# Mutations in a minibinder against YosQ

The target is the SPbeta prophage-derived putative HNH homing endonuclease YosQ from Bacillus subtilis.

Target sequence: MIRKEVEEAPWWITETGVIISKKLKKPRKTFITPHGYEMIGYTHPKKGTQNYLVHRLVAKYFIYDIPKGMFVNHIDGNKLNNHVRNLEIVTPKENTLHAMKIGLMSGQPGESNSMSKLTNMEATNLIYDLIAGMNNVEAGEKYSLHPRYVSLIRHKRRWKTLWDRIERSTTIA

Starting minibinder, 81 residues: SRVSPREAVAFVVEQGLPEELLKPAQAIARTRLVRAAGFAESPEERAELERKIRRLDELFDRAARTGNADELQRFVRENFQ

Modelled complex:
């Protein structure tokens, strides 16, 4: 079984999505997010606790360094099947050429109704999409928000309490 | 639906090979070859696909450095639907 060393922590990672502690020589325990994604944490001496989505690690090390604005999809729809054969690096559906075009042009975000209220459910979904790698333009289109408002959320200038709660809920106590 | 490697490369060429589009196009194409290598039925088939992955990477790098994507477009046409 092919395994690779990773930069994020003292781990090996396999094509099947198993993460192995170099110290213990054993598979590490992972967790399932509320949206069904497998996640793993590591406490760094300087950075503190960092959380990583397993499918994005597999794609990064076995497919390609994930470009800004792209996400990793599970081909069979099973979010726990993190074998590299089940993963693909993709752009948002139906807006792929648009998303690529936006990456080139600093087109005005528009005077769109970025004032639209988000429910807690929508904001939670948005935050998980940001964690999964969705960029500001993609998220703005999905949630009918101005990309700059999405940037405020990404940097915890909006919805900070919900963001912090989500981070705590994905970390093992 | 997903953008094919052919569509992605054609778009990047049309836009003048901007770096911010080259990387997404490379990720799209590499995904297909890595997946195919993961399903290879023999060591020989896997080795062939791994050679294609290295060639793909070389052609993207060459296009970015030289501004000429002719070989990259030919490769993508020959190796992807």
């Amino acid at each position: 079984m092919i395994r690779k060393e990773v930069e994020e922590a003292p781990w090996w990672i396999t094509e099947t999505g198993v993460i192995i502690s170099k110290k213990l020589k054993k598979p590490r325990k992972t967790f399932i997010t509320p949206h069904g994604y497998e996640m793993i944490g590591y406490t760094h001496p300087k950075k503190g606790t960092q959380n990583y989505l397993v499918h994005r690690l597999v794609a990064k090390y076995f497919i390609y360094d994930i470009p800004k604005g792209m996400f990793v999809n599970h081909i069979d729809g099973n979010k726990l099947n993190n074998h590299v054969r089940n993963l693909e690096i993709v752009t948002p559906k139906e807006n792929t050429l648009h998303a690529m075009k936006i990456g080139l042009m600093s087109g005005q975000p528009g005077e769109s109704n970025s004032m639209s209220k988000l429910t807690n459910m929508e904001a939670t979904n948005l935050i998980y999409d940001l964690i999964a790698g969705m960029n500001n333009v993609e998220a703005g289109e999905k949630y009918s928000l101005h990309p700059r408002y999405v940037s405020l959320i990404r940097h915890k200038r909006r919805w900070k309490t919900l963001w912090d709660r989500i981070e705590r809920s994905t970390t093992i106590a | 639906s997903r953008v094919s490697p052919r569509e992605a490369v054609a778009f990047v060429v049309e836009q003048g090979l901007p770096e911010e589009l080259l990387k997404p196009a490379q990720a799209i194409a590499r995904t297909r070859l890595v997946r195919a290598a993961g399903f290879a039925e023999s060591p020989e088939e896997r080795a062939e696909l791994e050679r294609k992955i290295r060639r793909l990477d070389e052609l993207f790098d060459r296009a970015a450095r030289t501004g000429n994507a002719d070989e990259l477009q030919r490769f993508v046409r020959e190796n992807f639907q």

All structures and changes in binding described here are computed predictions, and none is confirmed by measurement.

## Helix 2 and the N-terminal loop

Step 1 introduces P24→I, T31→S and G38→H into binder helix 2. For this variant, the predicted strength of binding grows. The starting design has no reliable placement on the target, whereas the variant docks with I24 against target P67 and M70. S31 rests on target E88 and hydrogen-bonds to the backbone of target I89. H38 lies against target E15, V84 and R85, making a hydrogen bond to the glutamate. Removing a proline may steady the helix, and the polar contacts may fix its position, but this step cannot separate their contributions. All three mutations are carried forward as the running best.

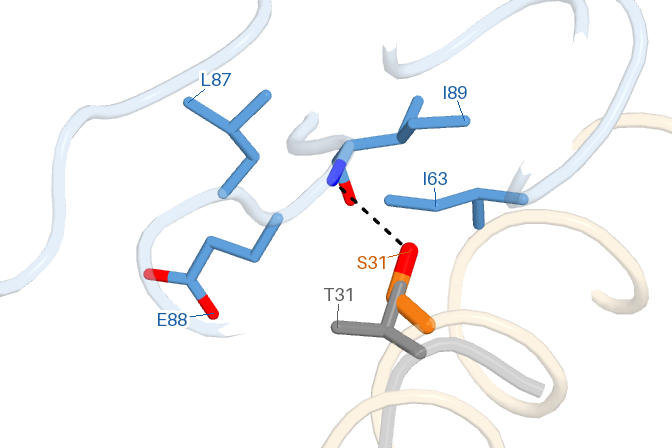
T31→S is shown with the old side chain in gray, the new one in orange, and target I63, L87, E88 and I89 in blue. In every panel, a dashed line is a polar contact in that particular model; the discussion ignores those that don't recur across predictions.

Step 2 combines R2→Y in the N-terminal loop with L49→V and A64→G in helix 3. Applied together, they yield a far tighter predicted binder. R2 forms a salt bridge with target E88 and touches target V90. Y2 instead hydrogen-bonds to target N73 and lies across target N73, V90 and P92, a partly nonpolar patch that plausibly suits an aromatic ring. The binder also moves, gaining main-chain hydrogen bonds from S1 to target K93 and from V3 to target T91. Positions 49 and 64 make no lasting contact before or after. This variant becomes the running best.

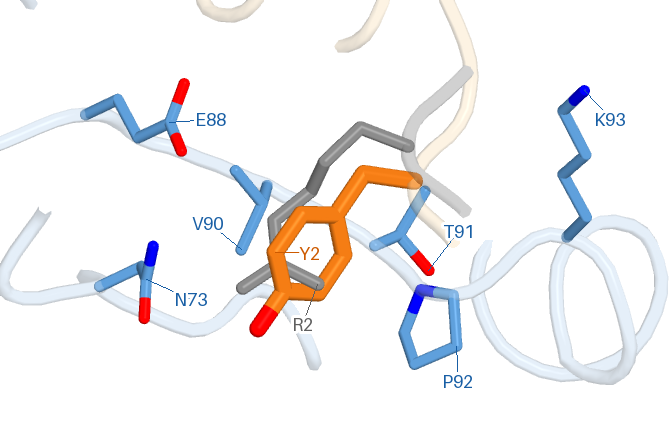
R2→Y is shown near target N73, E88, V90 and P92, with the old binder laid onto the new pose.

Step 3 makes the reversions Y2→R and G64→A, together with T66→S. The variant is predicted to bind the target worse than the running best. R2 keeps the hydrogen bond to target N73 and the contact with target V90, but no longer covers target P92, and binder V3 lets go of target T91. In the altered pose, the A64 backbone bonds to target T161, and S66 grazes the same region, which T66 does not steadily reach. These gains apparently fail to offset the loosened N-terminus, and the mutations are dropped.

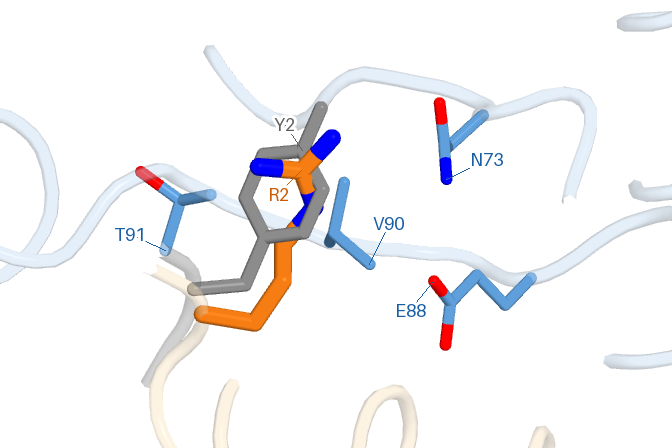
Y2→R is shown near target N73, E88, V90 and T91, with the old binder laid onto the new pose.

## The C-terminal part of helix 2

Step 4 tests F39→L. Computationally, the binder carrying it binds comparably to the running best. F39 leans on target R85, which the smaller leucine only brushes. As the binder shifts, F11 gains contact with target M105, S106 and G107, while binder P18 and L21 leave target L104. The ring at position 39 seems dispensable, but replacing it brings no advantage, so F39 stays.

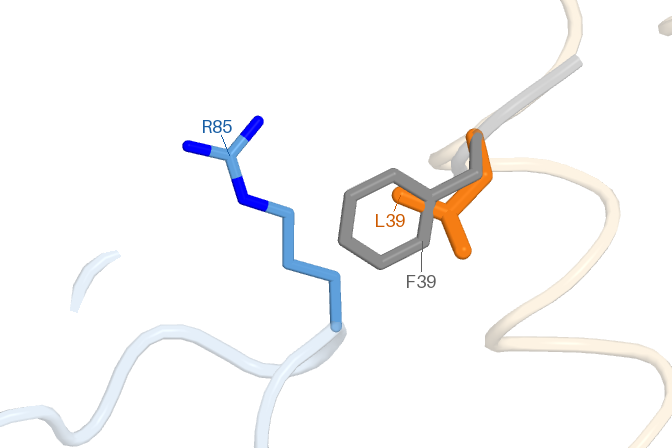
F39→L is shown beside target R85.

Step 5 tests H38→V. The modelled interaction loses a great deal of strength against the running best. H38 hydrogen-bonds to target E15 and fits against target V84 and R85, but with valine the binder can no longer be placed reliably. The valine side chain cannot form that bond, and its β-branched shape is a poor fit for helices, so both effects may contribute. H38 is retained.

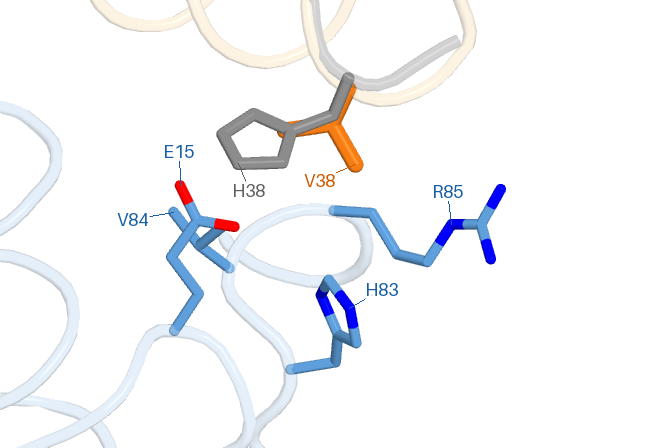
H38→V is shown with target E15, H83, V84 and R85.

Step 6 tests R32→V. For this variant, the predicted strength of binding shrinks sharply. R32 only skims target E88, yet its replacement leaves no dependable docking arrangement. So faint a contact does not explain the result, although a loss of helix stability or of long-range charge attraction might. R32 is retained.

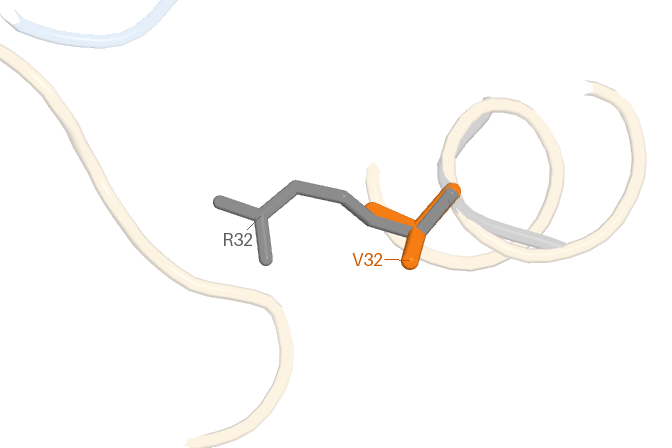
R32→V is shown with the old binder laid onto the new pose and no target residue close enough to draw.

In step 7, H38→G, applied to the running best, yields a looser predicted binder. The G38 backbone hydrogen-bonds to target R85, but the histidine's packing and its bond to target E15 are gone. The binder also repositions, so that Y2 loses its bond to target N73 and its contact with target P92. This reversion isolates H38 as a useful residue, and it stays. Glycine costs less than valine, which suggests that valine carries a penalty beyond the missing hydrogen bond.

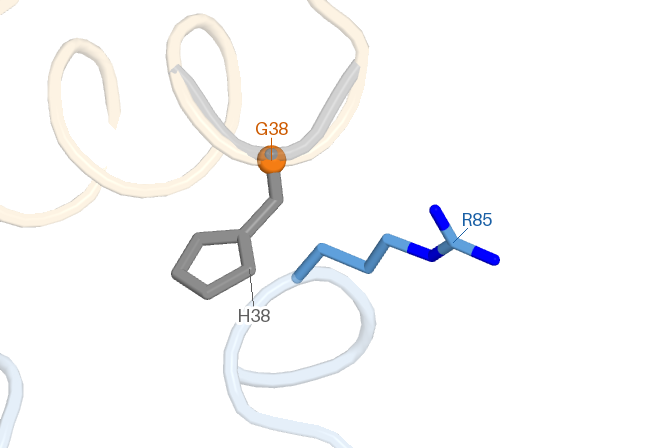
H38→G is shown beside target R85, with the old binder laid onto the new pose.

## The length of helix 2 and the N-terminal contacts

Step 8 tests K23→F. The variant is predicted to bind the target far worse than the running best. K23 lightly touches target Y64 and P67, whereas F23 presses against both and against target D65. The pose changes, however, and binder Y2 leaves target P92 while binder P18 and L21 leave target L104. Closer local packing thus appears to come at the expense of the wider fit, and K23 is kept.

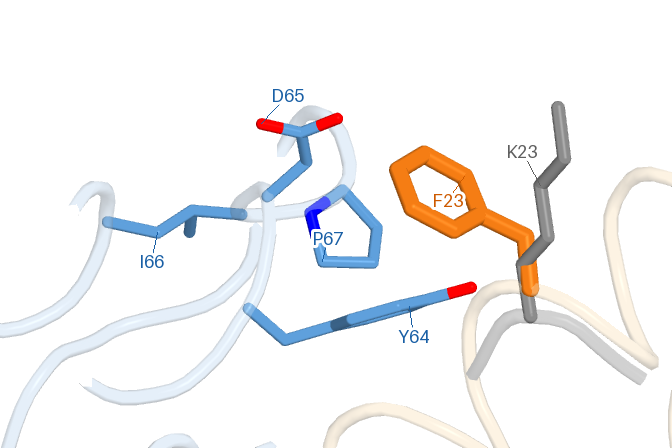
K23→F is shown with target Y64, D65, I66 and P67.

Step 9 tests Y2→R alone. Computationally, the binder carrying it compares very unfavorably with the running best. R2 bonds to target N73 and restores the salt bridge with target E88, but lacks the tyrosine's packing on target N73 and P92. Binder V3 also loses its hold on target T91, and H38 its bond to target E15. The aromatic ring therefore seems more valuable here than a charge pair, and probably accounts for much of the gain in step 2. Y2 stays.

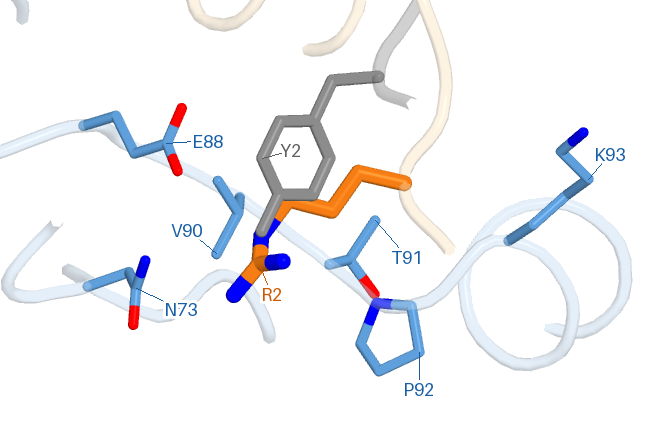
Y2→R is shown with target N73, E88, V90, T91, P92 and K93.

Step 10 combines E14→I in helix 1 with I24→F and A27→F in helix 2. The predicted interaction loses much of the strength of the running best, and no convincing complex emerges. Beforehand, E14 has no stable contact, I24 meets target P67, M70 and M100, and A27 sits against target Y64, P67 and I89. Where an alanine already reaches the target, a phenyl ring may well not fit, although no single mutation can be blamed. None is kept.

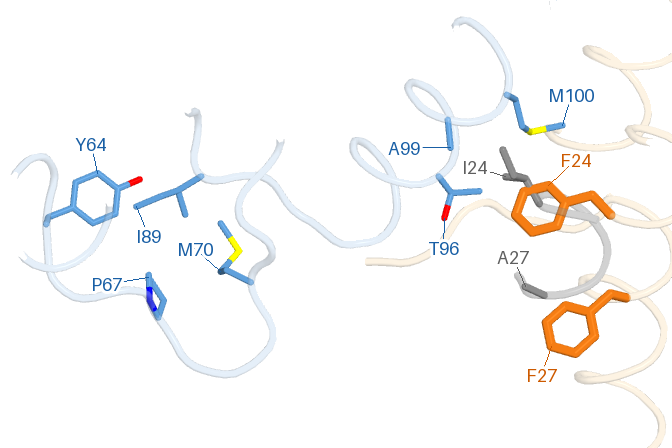
I24→F and A27→F are shown with target Y64, P67, M70, I89 and M100.

Step 11 tests V34→S. For this variant, the computed strength of binding falls steeply. Both side chains touch target I63, but serine offers that hydrophobic residue a smaller and more polar surface. Nearby, binder R35 loses its hydrogen bond to the backbone of target R85, and H38 loses its bond to target E15. Valine may seat this part of the helix so that those bonds can form, and it is retained.

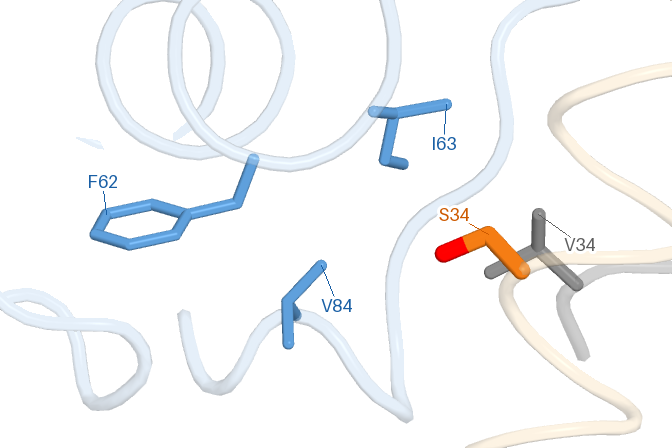
V34→S is shown with target F62, I63 and V84.

In step 12, L21→I, I28→F and T66→D together yield a far looser predicted binder. In the running best, L21 contacts target M100 and L104, I28 rests on target M70, and T66 has no consistent partner. The variant has no well-defined position on the target. Crowding by F28 or β-branching at position 21 could disturb helix 2, but neither is tested separately from the new charge at position 66. All three are discarded.

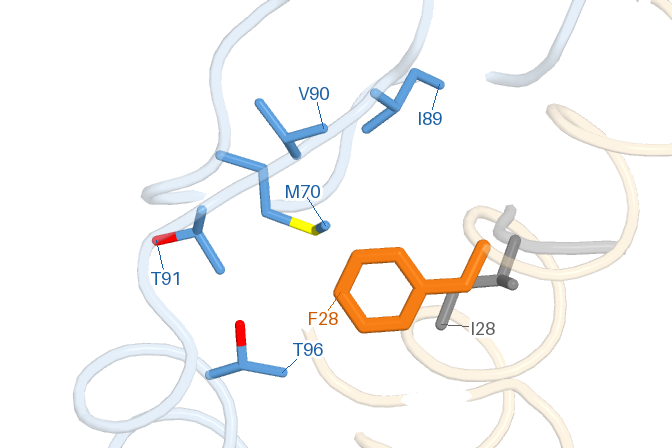
I28→F is shown with target M70, I89, V90, T91 and T96.

Step 13 tests R35→K. The variant is expected to bind the target far worse than the running best. Lysine preserves the positive charge and the contact with target I75, but loses the packing on target R85 and the hydrogen bond to its backbone. The site appears to need the reach and flat, hydrogen-bonding guanidinium group of arginine, so charge alone is probably insufficient. R35 stays.

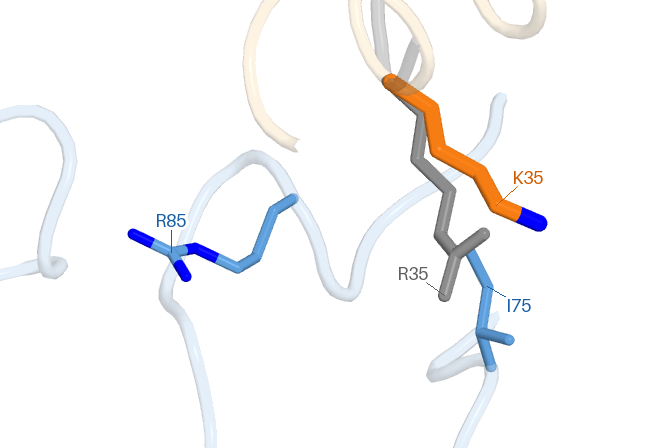
R35→K is shown with target I75 and R85.

## Helix 1 and the start of helix 2

Step 14 tests F11→S in helix 1. Computationally, the binder carrying it binds favorably compared with the running best. F11 lies against target L97 and M100, whereas S11 touches only the methionine, and binder P18 and L21 also come away from target L104. These lost contacts do not explain the gain, though a bulky ring here might hinder the seating of other parts of the binder. S11 is carried forward.

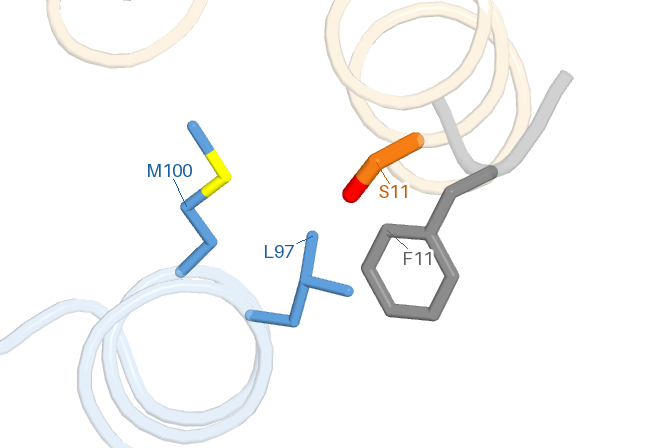
F11→S is shown with target L97 and M100.

Step 15 tests V12→A. The modelled interaction gains strength over the running best. Neither residue contacts the target persistently, but the binder settles differently, so the effect is presumably indirect. Alanine favors helices more than valine does and may alter how helix 1 fits within the binder. A12 joins the running best.

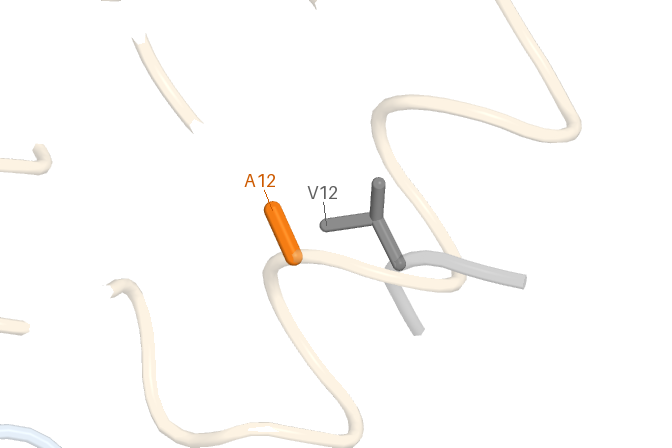
V12→A is shown with no target residue close enough to draw.

Step 16 combines S11→A, L21→M and the loop mutation G67→H. For this variant, the predicted strength of binding shrinks. None of the new residues holds a target contact, so the light touch of S11 on target L97 and M100 disappears, as does the packing of L21 on target M100 and L104 in the current pose. The binder's N-terminus also moves: Y2 exchanges target N73 for target E94 and H98, and S1 loses its main-chain bond to target K93. That rearrangement may underlie the loss, and the mutations are dropped.

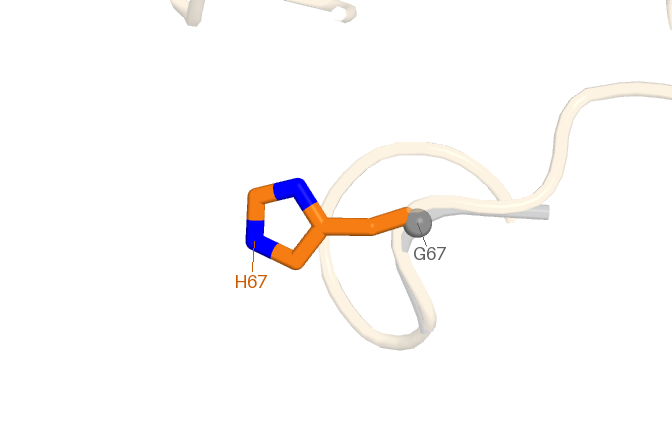
G67→H is shown with the old binder laid onto the new pose and no target residue close enough to draw.

In step 17, P18→F, K23→F and R35→E yield a much looser predicted binder than the running best, with no trustworthy placement on the target. P18 has no regular contact to lose and K23 only grazes target Y64 and P67, but R35 engages target I75 and R85. Glutamate reverses its charge and cannot donate its hydrogen bond. Steps 8 and 13 make positions 23 and 35 both plausible causes, while the effect of F18 is unknown. None is kept.

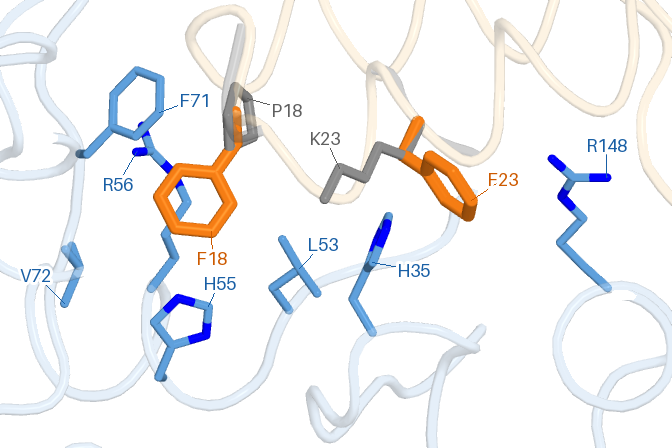
P18→F and K23→F are shown near target H35, L53, H55, R56, F71, V72 and R148, with the old binder laid onto the new pose.

Step 18 tests I24→G. The variant is predicted to bind the target better than the running best. I24 rests against target P67 and M70, which glycine scarcely reaches, so added contact cannot explain the gain. Removing bulk may let helix 2 sit more comfortably. The starting proline is also fairly small, but it constrains the backbone in a way glycine does not. G24 is kept.

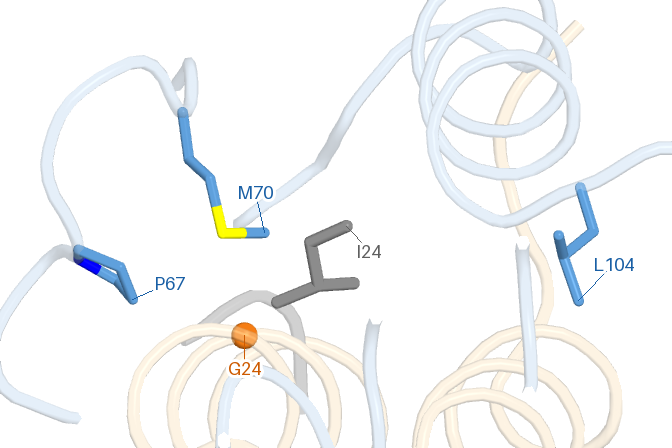
I24→G is shown with target P67, M70 and L104.

## The whole interface

The best design overall is the step 18 variant, which carries R2→Y, F11→S, V12→A, P24→G, T31→S, G38→H, L49→V and A64→G. It is predicted to bind far better than the start, with a confidently modelled interface.

Final sequence: SYVSPREAVASAVEQGLPEELLKGAQAIARSRLVRAAHFAESPEERAEVERKIRRLDELFDRAGRTGNADELQRFVRENFQ

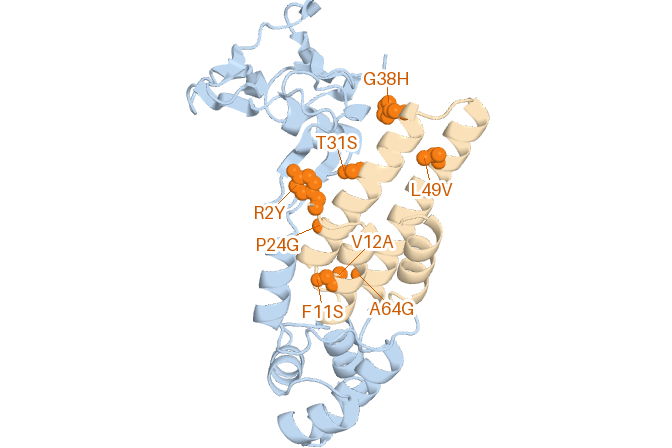
The final complex is shown with the target in pale blue, the binder in pale orange, and side chains that differ from the start as orange spheres.

The predictions favor a binder that holds YosQ mainly through its N-terminal loop and helix 2. In the loop, they prefer tyrosine to arginine at position 2, where the ring covers target N73, V90 and P92, while the backbones of binder S1 and V3 pair with target K93 and T91. On helix 2, single mutations support a hydrophobic valine at 34 against target I63, an arginine at 35 reaching the backbone of target R85, and a histidine at 38 bonding to target E15. Binder A27, I28 and S31 extend this face across target Y64, P67, M70, E88 and I89, although none is tested alone.

The predictions also favor small residues at binder positions 11, 12 and 24, and accept either phenylalanine or leucine at 39. They disfavor valine at 32 or 38, glycine at 38, serine at 34, lysine at 35 and phenylalanine at 23. Phenylalanine at 18, 24, 27 or 28 is also suspect, though that evidence comes only from combined mutations.